The target is a bacterial ImmA/IrrE family metallo-endopeptidase: MIELPEILKPLKEKLLASSLEDIYSLIESYGIEVAEVVLPERKEGMYFEDKDNRVIFISKNISTARKRTAATHELIHAVLHTSGSILYCIDPLWRDKFEREARVYTARILIPTDKLKKLLAMDYSIYEIAEELSVSEELVRIAIEDMTVWCSLREEMV

The starting design is a 73-residue minibinder: QLYFLSGTIKVINIDPNELIIIHRVDDDDDDKVKFFFDDDDDGGRVVVTTTHNDDGTQTTKFTFYDADDDDDQ

Predicted complex (target, then binder):
């Protein structure tokens, strides 16, 4: 079953067809500032908070599709993963768990399963799907894996 | 030099491998910084350092190290 936590369900409707500007405005509506900065090649986004401030940093020098993906990913951290202590940020087990959750939920929000199935049936490549949906290629791979596991679980239940 | 003057936060991002955040802190010892990165592999490392400044702000510096520098690790 492809599920989102209840707190994330409103985001799906607001994010799916949104431009990058609209995603940034949504983030701002949560009281979170957005800034584009230079980050290393492998870092696309970062969430930061202290007692008084919440900020999402997005890599300046990446495509709009990758920015949309990263901004959604960091917003998911802001909504789901900030109630714990700083130890969750530095403990590899908790950090890895939260990263896996953020990746899967980003995929479920930005890549509708029915549309993914249509594009695959039309022999679209991962690159073409990523362009069509304005998301990163990596997110398309995650969505395909998530869909495959989900379909396998439903078969076992029958 | 990049400056981000919003509320009490300033950002310095001259070196692409460093992100420096100057922000205000309360007087108590319970100030906590939370952060998350979209890290797709387990190669890269981030070092976080914190410095209290004379004007009552705190500097939090993120230094990013590349995983592909195997000979230097």
């Amino acid at each position: 079953m492809i599920e989102l936590p209840e707190i994330l369900k409103p985001l799906k409707e607001k994010l799916l067809a949104s431009s990058l500007e609209d995603i940034y405005s949504l983030i701002e509506s949560y009281g979170i500032e957005v800034a584009e900065v230079v980050l290393p090649e492998r870092k696309e986004g970062m969430y930061f908070e202290d007692k008084d401030n919440r900020v999402i940093f997005i890599s300046k020098n990446i495509s709009t599709a990758r920015k949309r993906t990263a901004a959604t990913h960091e917003l998911i951290h802001a909504v789901l993963h900030t109630s714990g202590s700083i130890l969750y940020c530095i403990d590899p087990l908790w950090r890895d768990k939260f990263e896996r959750e953020a990746r899967v939920y980003t995929a479920r929000i930005l890549i509708p399963t029915d549309k993914l199935k249509k594009l695959l049936a039309m022999d679209y490549s991962i690159y073409e799907i990523a362009e069509e949906l304005s998301v990163s290629e990596e997110l398309v791979r995650i969505a395909i894996e998530d869909m495959t596991v989900w379909c396998s679980l439903r078969e076992e239940m029958v | 030099q990049l400056y981000f003057l919003s509320g009490t936060i300033k950002v310095i991002n001259i070196d692409p491998n460093e992100l420096i955040i100057i922000h205000r802190v309360d007087d108590d010892d319970d100030d906590k910084v939370k952060f998350f990165f979209d890290d797709d592999d387990d190669g890269g490392r981030v070092v976080v350092t914190t410095t209290h400044n004379d004007d009552g702000t705190q500097t939090t510096k993120f230094t990013f190290y590349d995983a592909d520098d195997d000979d230097d690790q």

The binder's fourth strand pairs with the target strand running from Gly45 to Glu49, beside a helix bearing target His73, Glu74 and His77. Other binder strands cover target Met46, Phe48 and Phe57. All structures and binding effects here are computed, not measured.

Each trial mutates the best design so far, called the reference, which is initially the starting design. Residues belong to the binder unless marked as the target's.

## Trial 1

Loop residue Asp26 forms a salt bridge with target Lys51, and strand residue Phe37 rests on target Met46. What is the expected binding outcome of p.Asp26Asn with p.Phe37Trp?

Result: Probably unchanged binding, so the reference stays. Asn26 loses the bridge, while the larger Trp37 adds packing on target Lys43. These effects may cancel, or both may be minor.

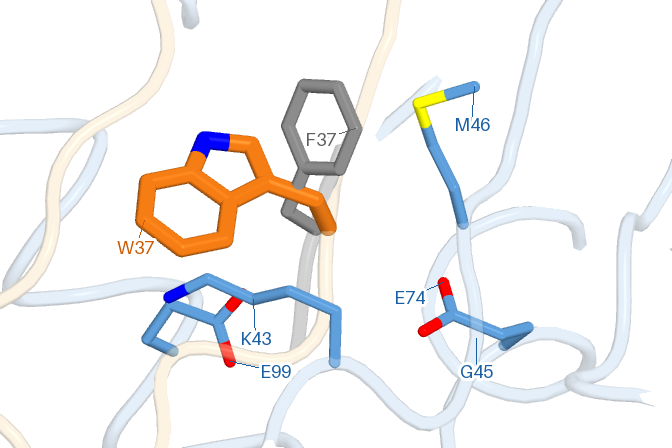
p.Phe37Trp near target Lys43 and Met46, with the old side chain gray, the new one orange and target residues blue. Only one of the repeated predictions is pictured each time, with dashes for its possible hydrogen bonds; some don't hold up in repeat predictions, and the text doesn't count them.

## Trial 2

His23, in the third strand, contacts target Phe48 and Asp50. Asp40 grazes target Arg103, and Gln58 has no steady partner. Should p.His23Tyr, p.Asp40Val and p.Gln58Arg be avoided?

Result: No, they boost predicted binding and give a new reference. Tyr23 keeps its hydrogen bond to target Asp50 and also reaches target Asn53. Arg58 forms a salt bridge with that same aspartate, while Val40 makes no steady contact. Fuller engagement around the aspartate plausibly explains the gain.

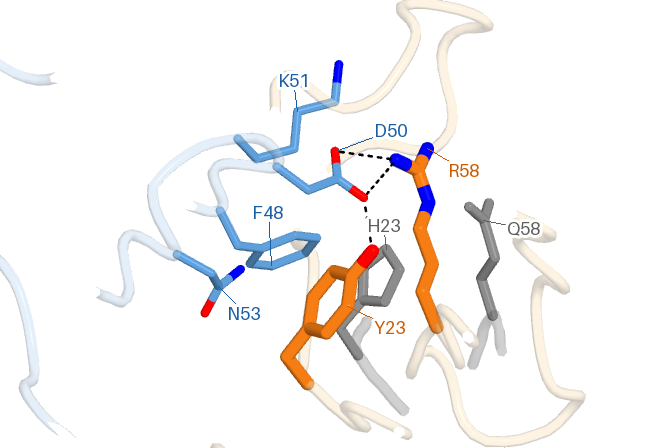
p.His23Tyr and p.Gln58Arg with target Phe48, Asp50, Lys51 and Asn53.

## Trial 3

Pro16 skims target Val38 to Pro40, Val25 meets target Lys51, Val33 meets target Phe48 and Asp50, and Asp39 brushes target Arg42 and Lys43. If you tried p.Pro16Ile, p.Val25Ile, p.Val33Thr and p.Asp39Phe, what would you anticipate?

Result: A steep predicted decline. The variant finds no reliable binding position, so contacts cannot identify the cause.

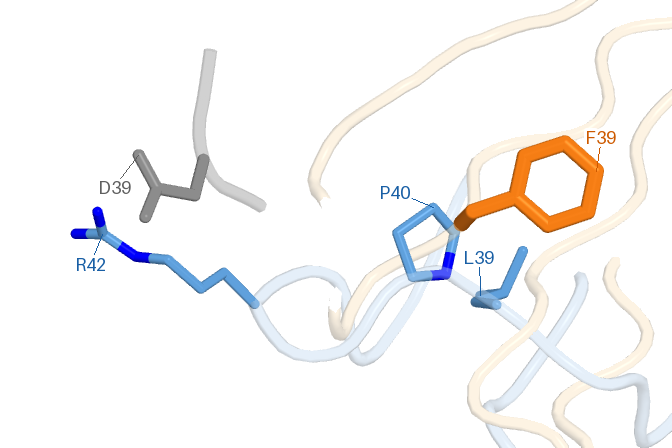
p.Asp39Phe, overlaid on the reference pose, near target Leu39, Pro40 and Arg42.

## Trial 4

Tyr23 lies against target Phe48, Asp50 and Asn53, and sixth-strand Phe64 against target Leu39, Pro40 and Lys43. Do p.Tyr23Asp and p.Phe64Ile hurt or help binding?

Result: They hurt predicted binding badly. Asp23 gives up the ring's packing and puts negative charge beside target Asp50, while Ile64 loses target Leu39. Repulsion and reduced burial probably both contribute.

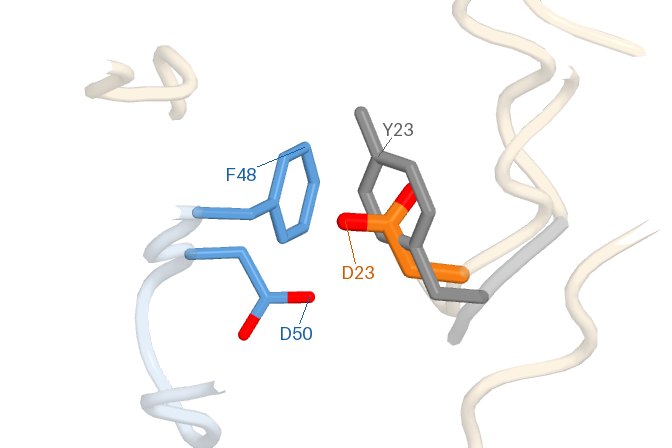
p.Tyr23Asp near target Phe48 and Asp50, with the old binder overlaid on the new pose.

## Trial 5

In the second strand, Ile9 touches target Asn53 and Val55, and Val11 touches target Phe57. Pro16 and Asp39 make only glancing contacts. Should you expect p.Ile9Glu, p.Val11Glu, p.Pro16Thr and p.Asp39His to boost binding?

Result: No, a decline is predicted. The binder shifts, both glutamates and Thr16 lack steady contacts, and His39 stays peripheral. Charged side chains probably suit this largely hydrophobic patch poorly.

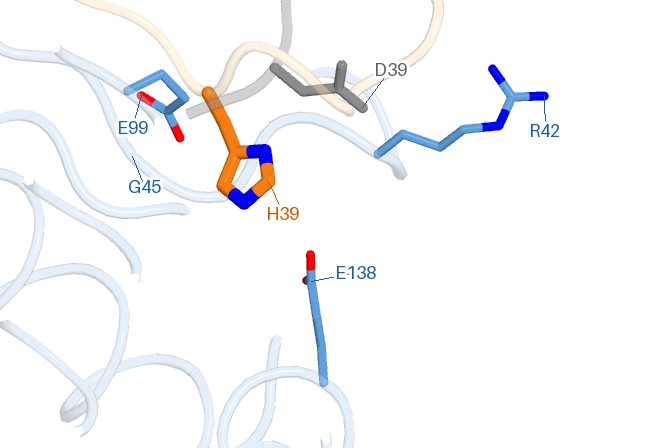
p.Asp39His near target Arg42, Gly45, Glu99 and Glu138.

## Trial 6

Third-strand Leu19 nestles among target Val37, Met46 and Phe57. Phe37 rests on target Met46, and Asp42 pairs with target Lys43. How do p.Leu19Ile, p.Phe37Ser and p.Asp42Asn affect the bound state?

Result: The modelled bound state is essentially unaltered. Ile19 keeps only target Phe57 and Asn42 loses the salt bridge, but Ser37 hydrogen-bonds to target Lys43. Position 37 apparently needs no ring.

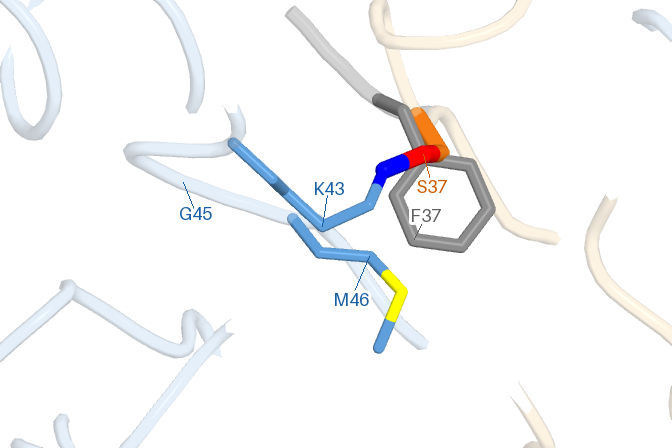
p.Phe37Ser with target Lys43, Gly45 and Met46.

## Trial 7

Leu19 fills its hydrophobic patch beside Ile21, which touches target Phe48 and Phe57. Ser6 grazes target Glu33, and Asp39 brushes target Arg42 and Lys43. What outcome is expected from p.Ser6His, p.Leu19Ala, p.Ile21Leu and p.Asp39Gln?

Result: Probably diminished binding. Leu21 keeps both partners, and His6 and Gln39 remain marginal. Ala19 loses every steady contact, making its short side chain the likeliest cause.

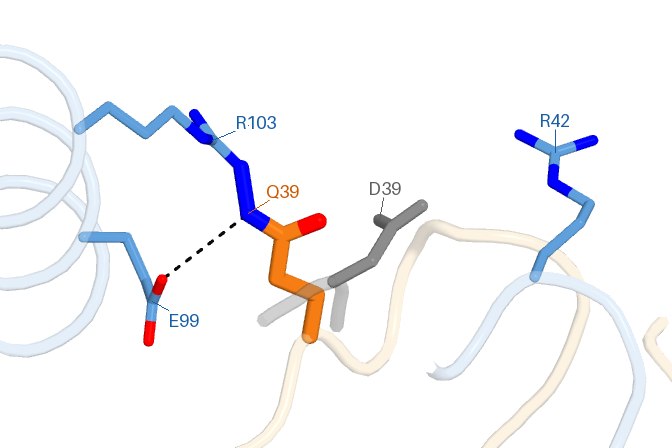
p.Asp39Gln near target Arg42, Glu99 and Arg103.

## Trial 8

Loop residue Asn13 hydrogen-bonds to the backbone of target Val38. Fourth-strand Asp38 bonds to the backbone of target Glu44 and Gly45, despite the glutamate's like charge. Should p.Asn13Ile with p.Asp38Tyr be avoided?

Result: Yes, predicted binding drops sharply. Ile13 still packs but cannot make the side-chain hydrogen bond, and Tyr38 only skims the surface. Losing polar anchors at two places may loosen the fit.

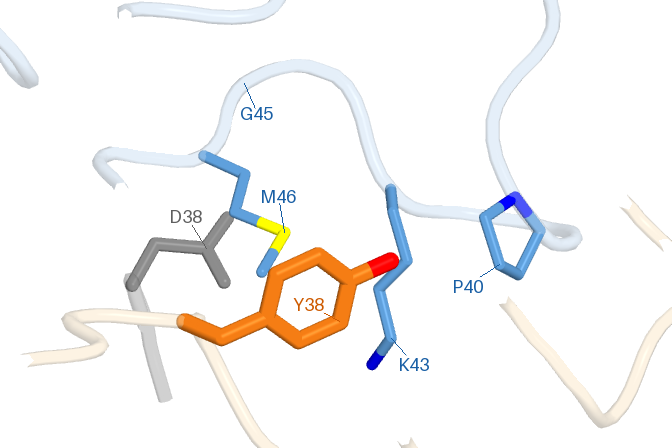
p.Asp38Tyr near target Lys43, Gly45 and Met46, with the old binder overlaid on the new pose.

## Trial 9

Ser6 grazes target Glu33, Asp15 has no steady partner, Arg24's backbone bonds to target Asn53, and Asp38 holds target Glu44 and Gly45. What would you anticipate from p.Ser6Lys, p.Asp15Asn, p.Arg24Pro and p.Asp38Tyr?

Result: A predicted improvement, making this the reference. Lys6 forms a salt bridge with target Glu33, Asn15 stays free and Pro24 keeps the backbone bond. Tyr38 now pairs with the target strand and packs against target Thr69, Ala70, His73 and Arg103. The contrast with trial 8 suggests that tyrosine's fit depends on accompanying residues, perhaps Asn13.

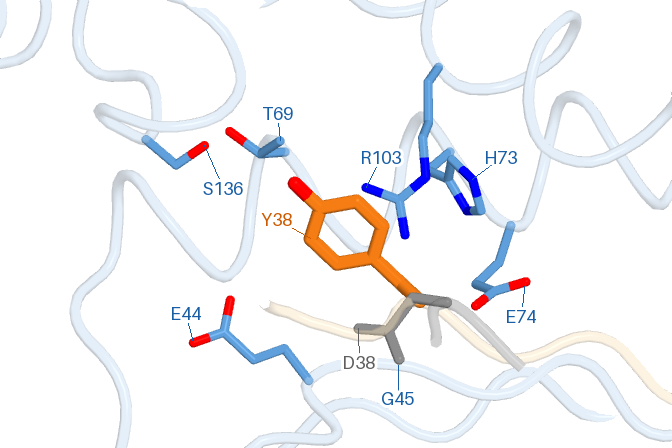
p.Asp38Tyr with target Glu44, Gly45, Thr69, His73 and Arg103.

## Trial 10

First-strand Lys6 pairs with target Glu33, and Tyr38 lies against target Thr69, Ala70 and His73. Do p.Lys6Ile and p.Tyr38Lys hurt or help?

Result: They help predicted binding, and both are carried forward. Ile6 trades the salt bridge for packing on target Glu33, Ala35 and Phe57. Lys38 preserves the strand pairing and bridges to target Glu44 and Glu138. Either the wider hydrophobic contact or the charge match could supply the gain.

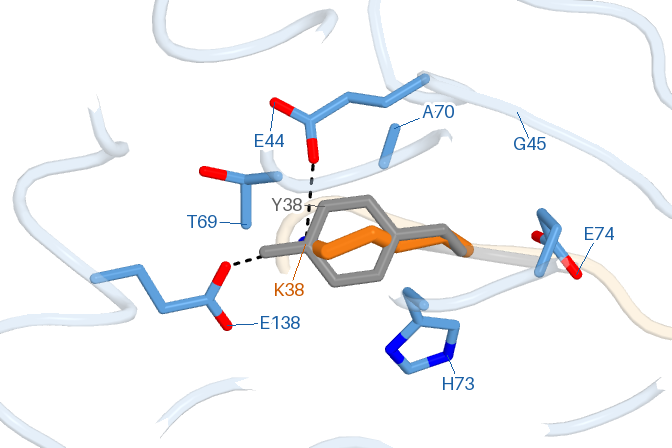
p.Tyr38Lys with target Glu44, His73, Glu74 and Glu138.

## Trial 11

Val25 touches target Lys51, Phe37 target Lys43 and Met46, Lys38 target Glu44 and Glu138, and Phe62 target Met46 and Phe48. Should you expect a boost from p.Val25Ile, p.Phe37Tyr, p.Lys38Arg and p.Phe62Leu?

Result: No, a large decline is predicted. Ile25 keeps its contact, and Arg38 keeps both salt bridges but approaches target Arg66. Leu62 loses target Phe48. Tyr37 hydrogen-bonds to target Arg95, which loses its bond to Phe35's backbone. Any of these shifts might contribute.

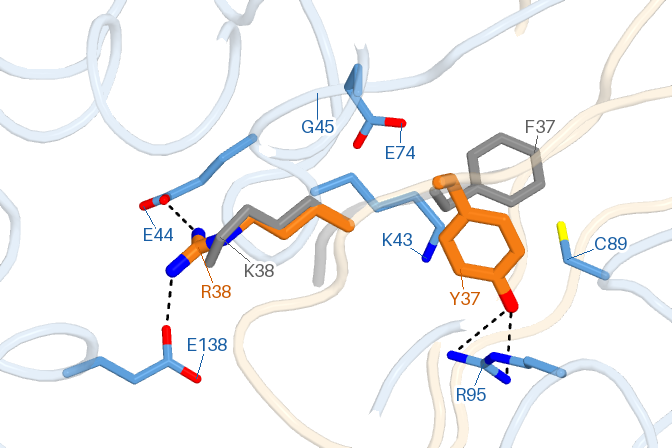
p.Lys38Arg and p.Phe37Tyr with target Glu44, Arg95 and Glu138.

## Trial 12

Ile21 sits on target Phe48 and Phe57, and Phe37 on target Lys43 and Met46. How do p.Ile21Val and p.Phe37Pro affect the bound state?

Result: Its predicted stability is about the same, and the reference stands. Val21 keeps both partners. Pro37 makes only faint contacts, but Phe64 now reaches target Met46, perhaps compensating.

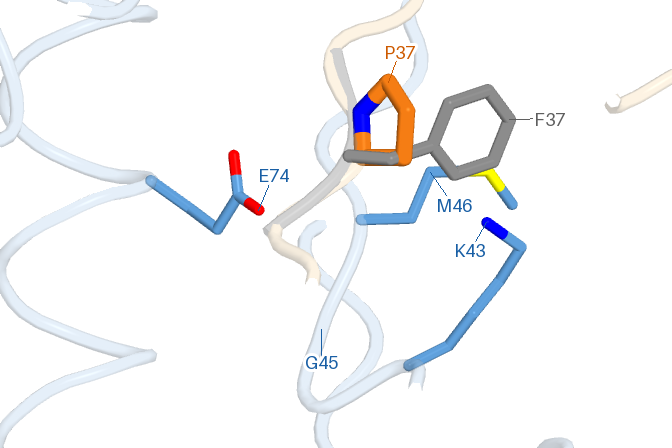
p.Phe37Pro near target Lys43, Gly45 and Met46.

## Trial 13

Leu2 has no steady partner, while Phe37 touches target Lys43 and Met46. What outcome is expected from p.Leu2Ile with p.Phe37Pro?

Result: Probably unchanged binding. Ile2 stays free, and Phe35 and Phe64 take up contact with target Met46. Again, Phe37's ring looks dispensable.

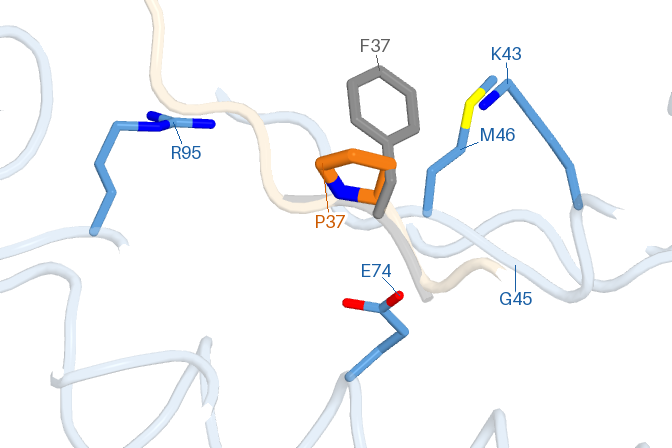
p.Phe37Pro near target Met46, Glu74 and Arg95.

## Trial 14

Phe4 covers target Ala35 and Val37, Val11 meets target Phe57, and Asn17 grazes target Pro40. Phe36 sits among target Tyr47, His77, His81 and Phe98. Should p.Phe4His, p.Val11Phe, p.Asn17Glu and p.Phe36Tyr be avoided?

Result: Not necessarily; they are predicted to be neutral and are not kept. His4 and Glu17 lack steady contacts, but Phe11 covers the patch Phe4 vacates, probably offsetting that loss. Tyr36 keeps its pocket and bonds to the backbone of target His81.

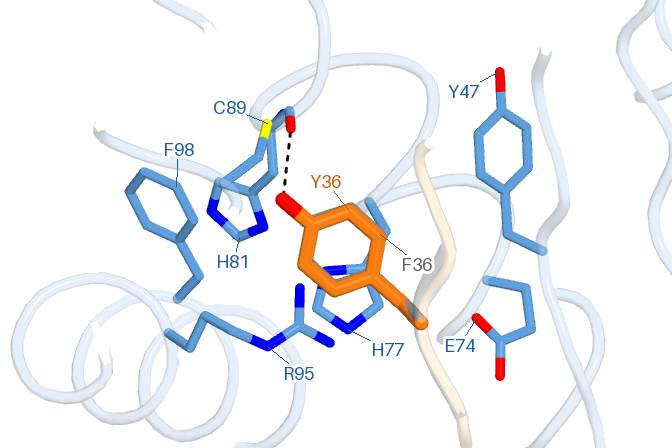
p.Phe36Tyr with target Tyr47, His77, His81 and Phe98.

## Trial 15

Ile14 has no steady partner, and Lys38 bridges target Glu44 and Glu138. What would you anticipate from p.Ile14Asp with p.Lys38Tyr?

Result: Essentially no predicted change. Asp14 stays free, and Tyr38 replaces the salt bridges with broader packing while keeping the backbone bonds. The two residues seem comparable at 38, suggesting that Ile6 supplies much of trial 10's gain.

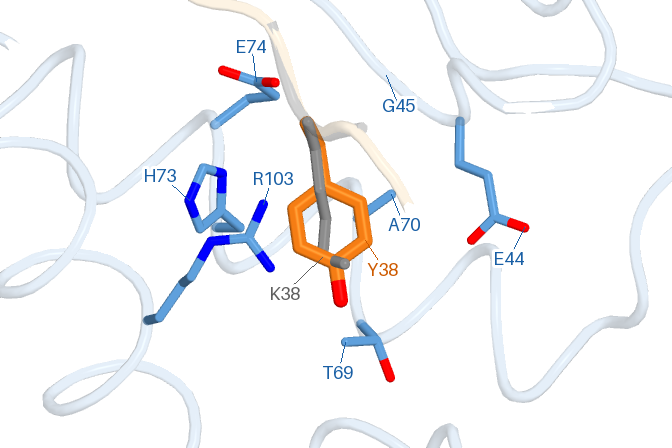
p.Lys38Tyr with target Glu44, Thr69, Ala70 and His73.

## Trial 16

Loop residue Gly7 skims target Glu33, Asp31 pairs with target Lys51, and Lys38 holds its two salt bridges. Do p.Gly7Lys, p.Asp31Pro and p.Lys38Tyr hurt or help?

Result: They hurt predicted binding. Tyr38 packs as in trial 15, Lys7 gains nothing and Pro31 loses the salt bridge. That loss, or reduced loop flexibility, is the likelier cause.

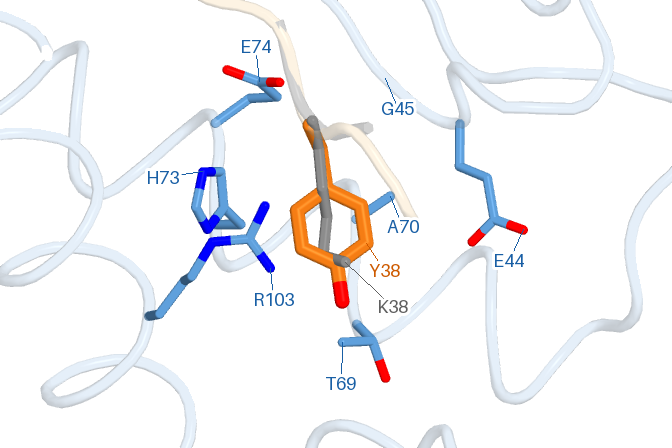
p.Lys38Tyr with target Gly45, His73, Glu74 and Arg103.

## Trial 17

Phe36 occupies its aromatic pocket, and the backbone of loop residue Gly43 bonds to target Lys43. Should you expect a boost from p.Phe36Tyr with p.Gly43Tyr?

Result: No, a decline is predicted. Tyr36 sits much as in trial 14, though without packing on target Tyr47. Tyr43 leans on target Arg42, and both its own and Asp42's backbone bonds to the target disappear. The loop may need glycine's flexibility.

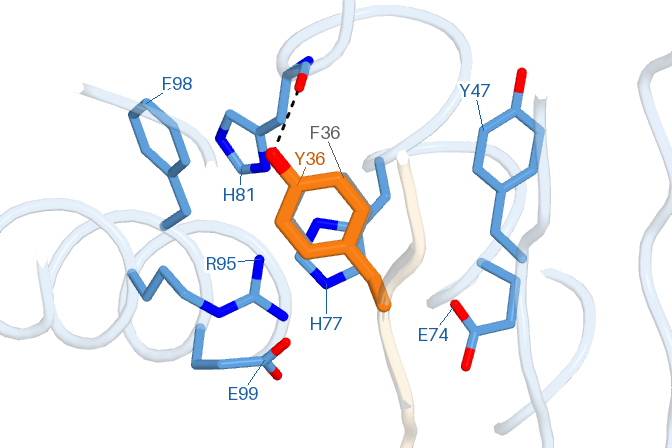
p.Phe36Tyr with target His77, His81, Arg95 and Phe98.

## Trial 18

Phe37 touches target Lys43 and Met46, and Arg58 pairs with target Asp50. How do p.Phe37Tyr and p.Arg58Tyr affect the bound state?

Result: The modelled bound state is strongly destabilised. Tyr58 loses the salt bridge, a plausible cause. Tyr37 keeps its packing, but Phe35's bond to target Arg95 vanishes as in trial 11, so it may share responsibility.

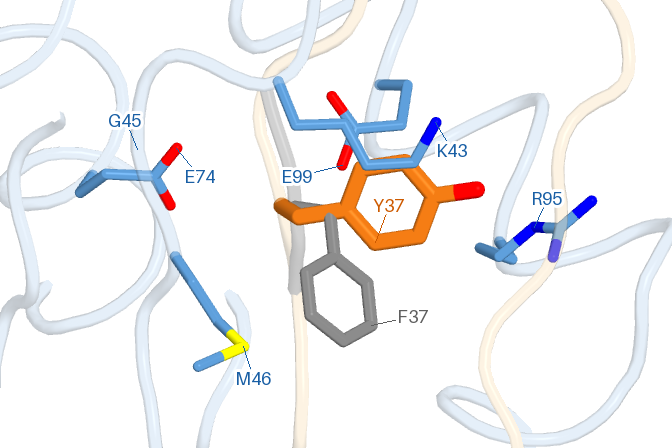
p.Phe37Tyr near target Lys43, Met46 and Arg95.

## What the target wants

The best design comes from trial 10 and carries the mutations of trials 2, 9 and 10. It has a confidently modelled interface and far better predicted binding than the start: QLYFLIGTIKVININPNELIIIYPVDDDDDDKVKFFFKDVDDGGRVVVTTTHNDDGTRTTKFTFYDADDDDDQ

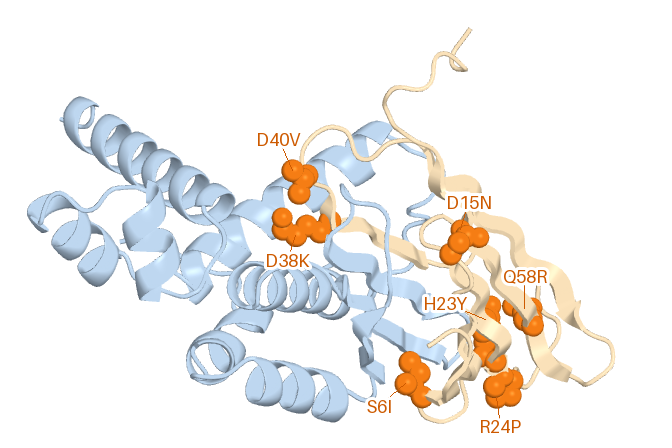
The final complex, with the target pale blue, the binder pale orange and side chains that differ from the start as orange spheres.

The predictions favor a binder whose residues 34, 36 and 38 pair with the target's strand. Position 36 suits an aromatic ring among target Tyr47, His77, His81 and Phe98. Position 38 takes lysine for the nearby glutamates or tyrosine for packing, while 37 tolerates tryptophan, serine and proline.

They also favor hydrophobic side chains at 6, 9, 11, 19, 21, 62 and 64, covering the target face around Met46, Phe48 and Phe57. Tyr23 and Arg58 complement target Asp50, Asp31 complements target Lys51, and Asn13 and Gly43 supply hydrogen bonds to the target.

Because mutations come in groups, the warnings are inferences. The predictions argue against acids at 9, 11 or 23, alanine at 19, tyrosine at 37 or 43, and giving up the polar contacts of Asn13, Asp31 or Arg58.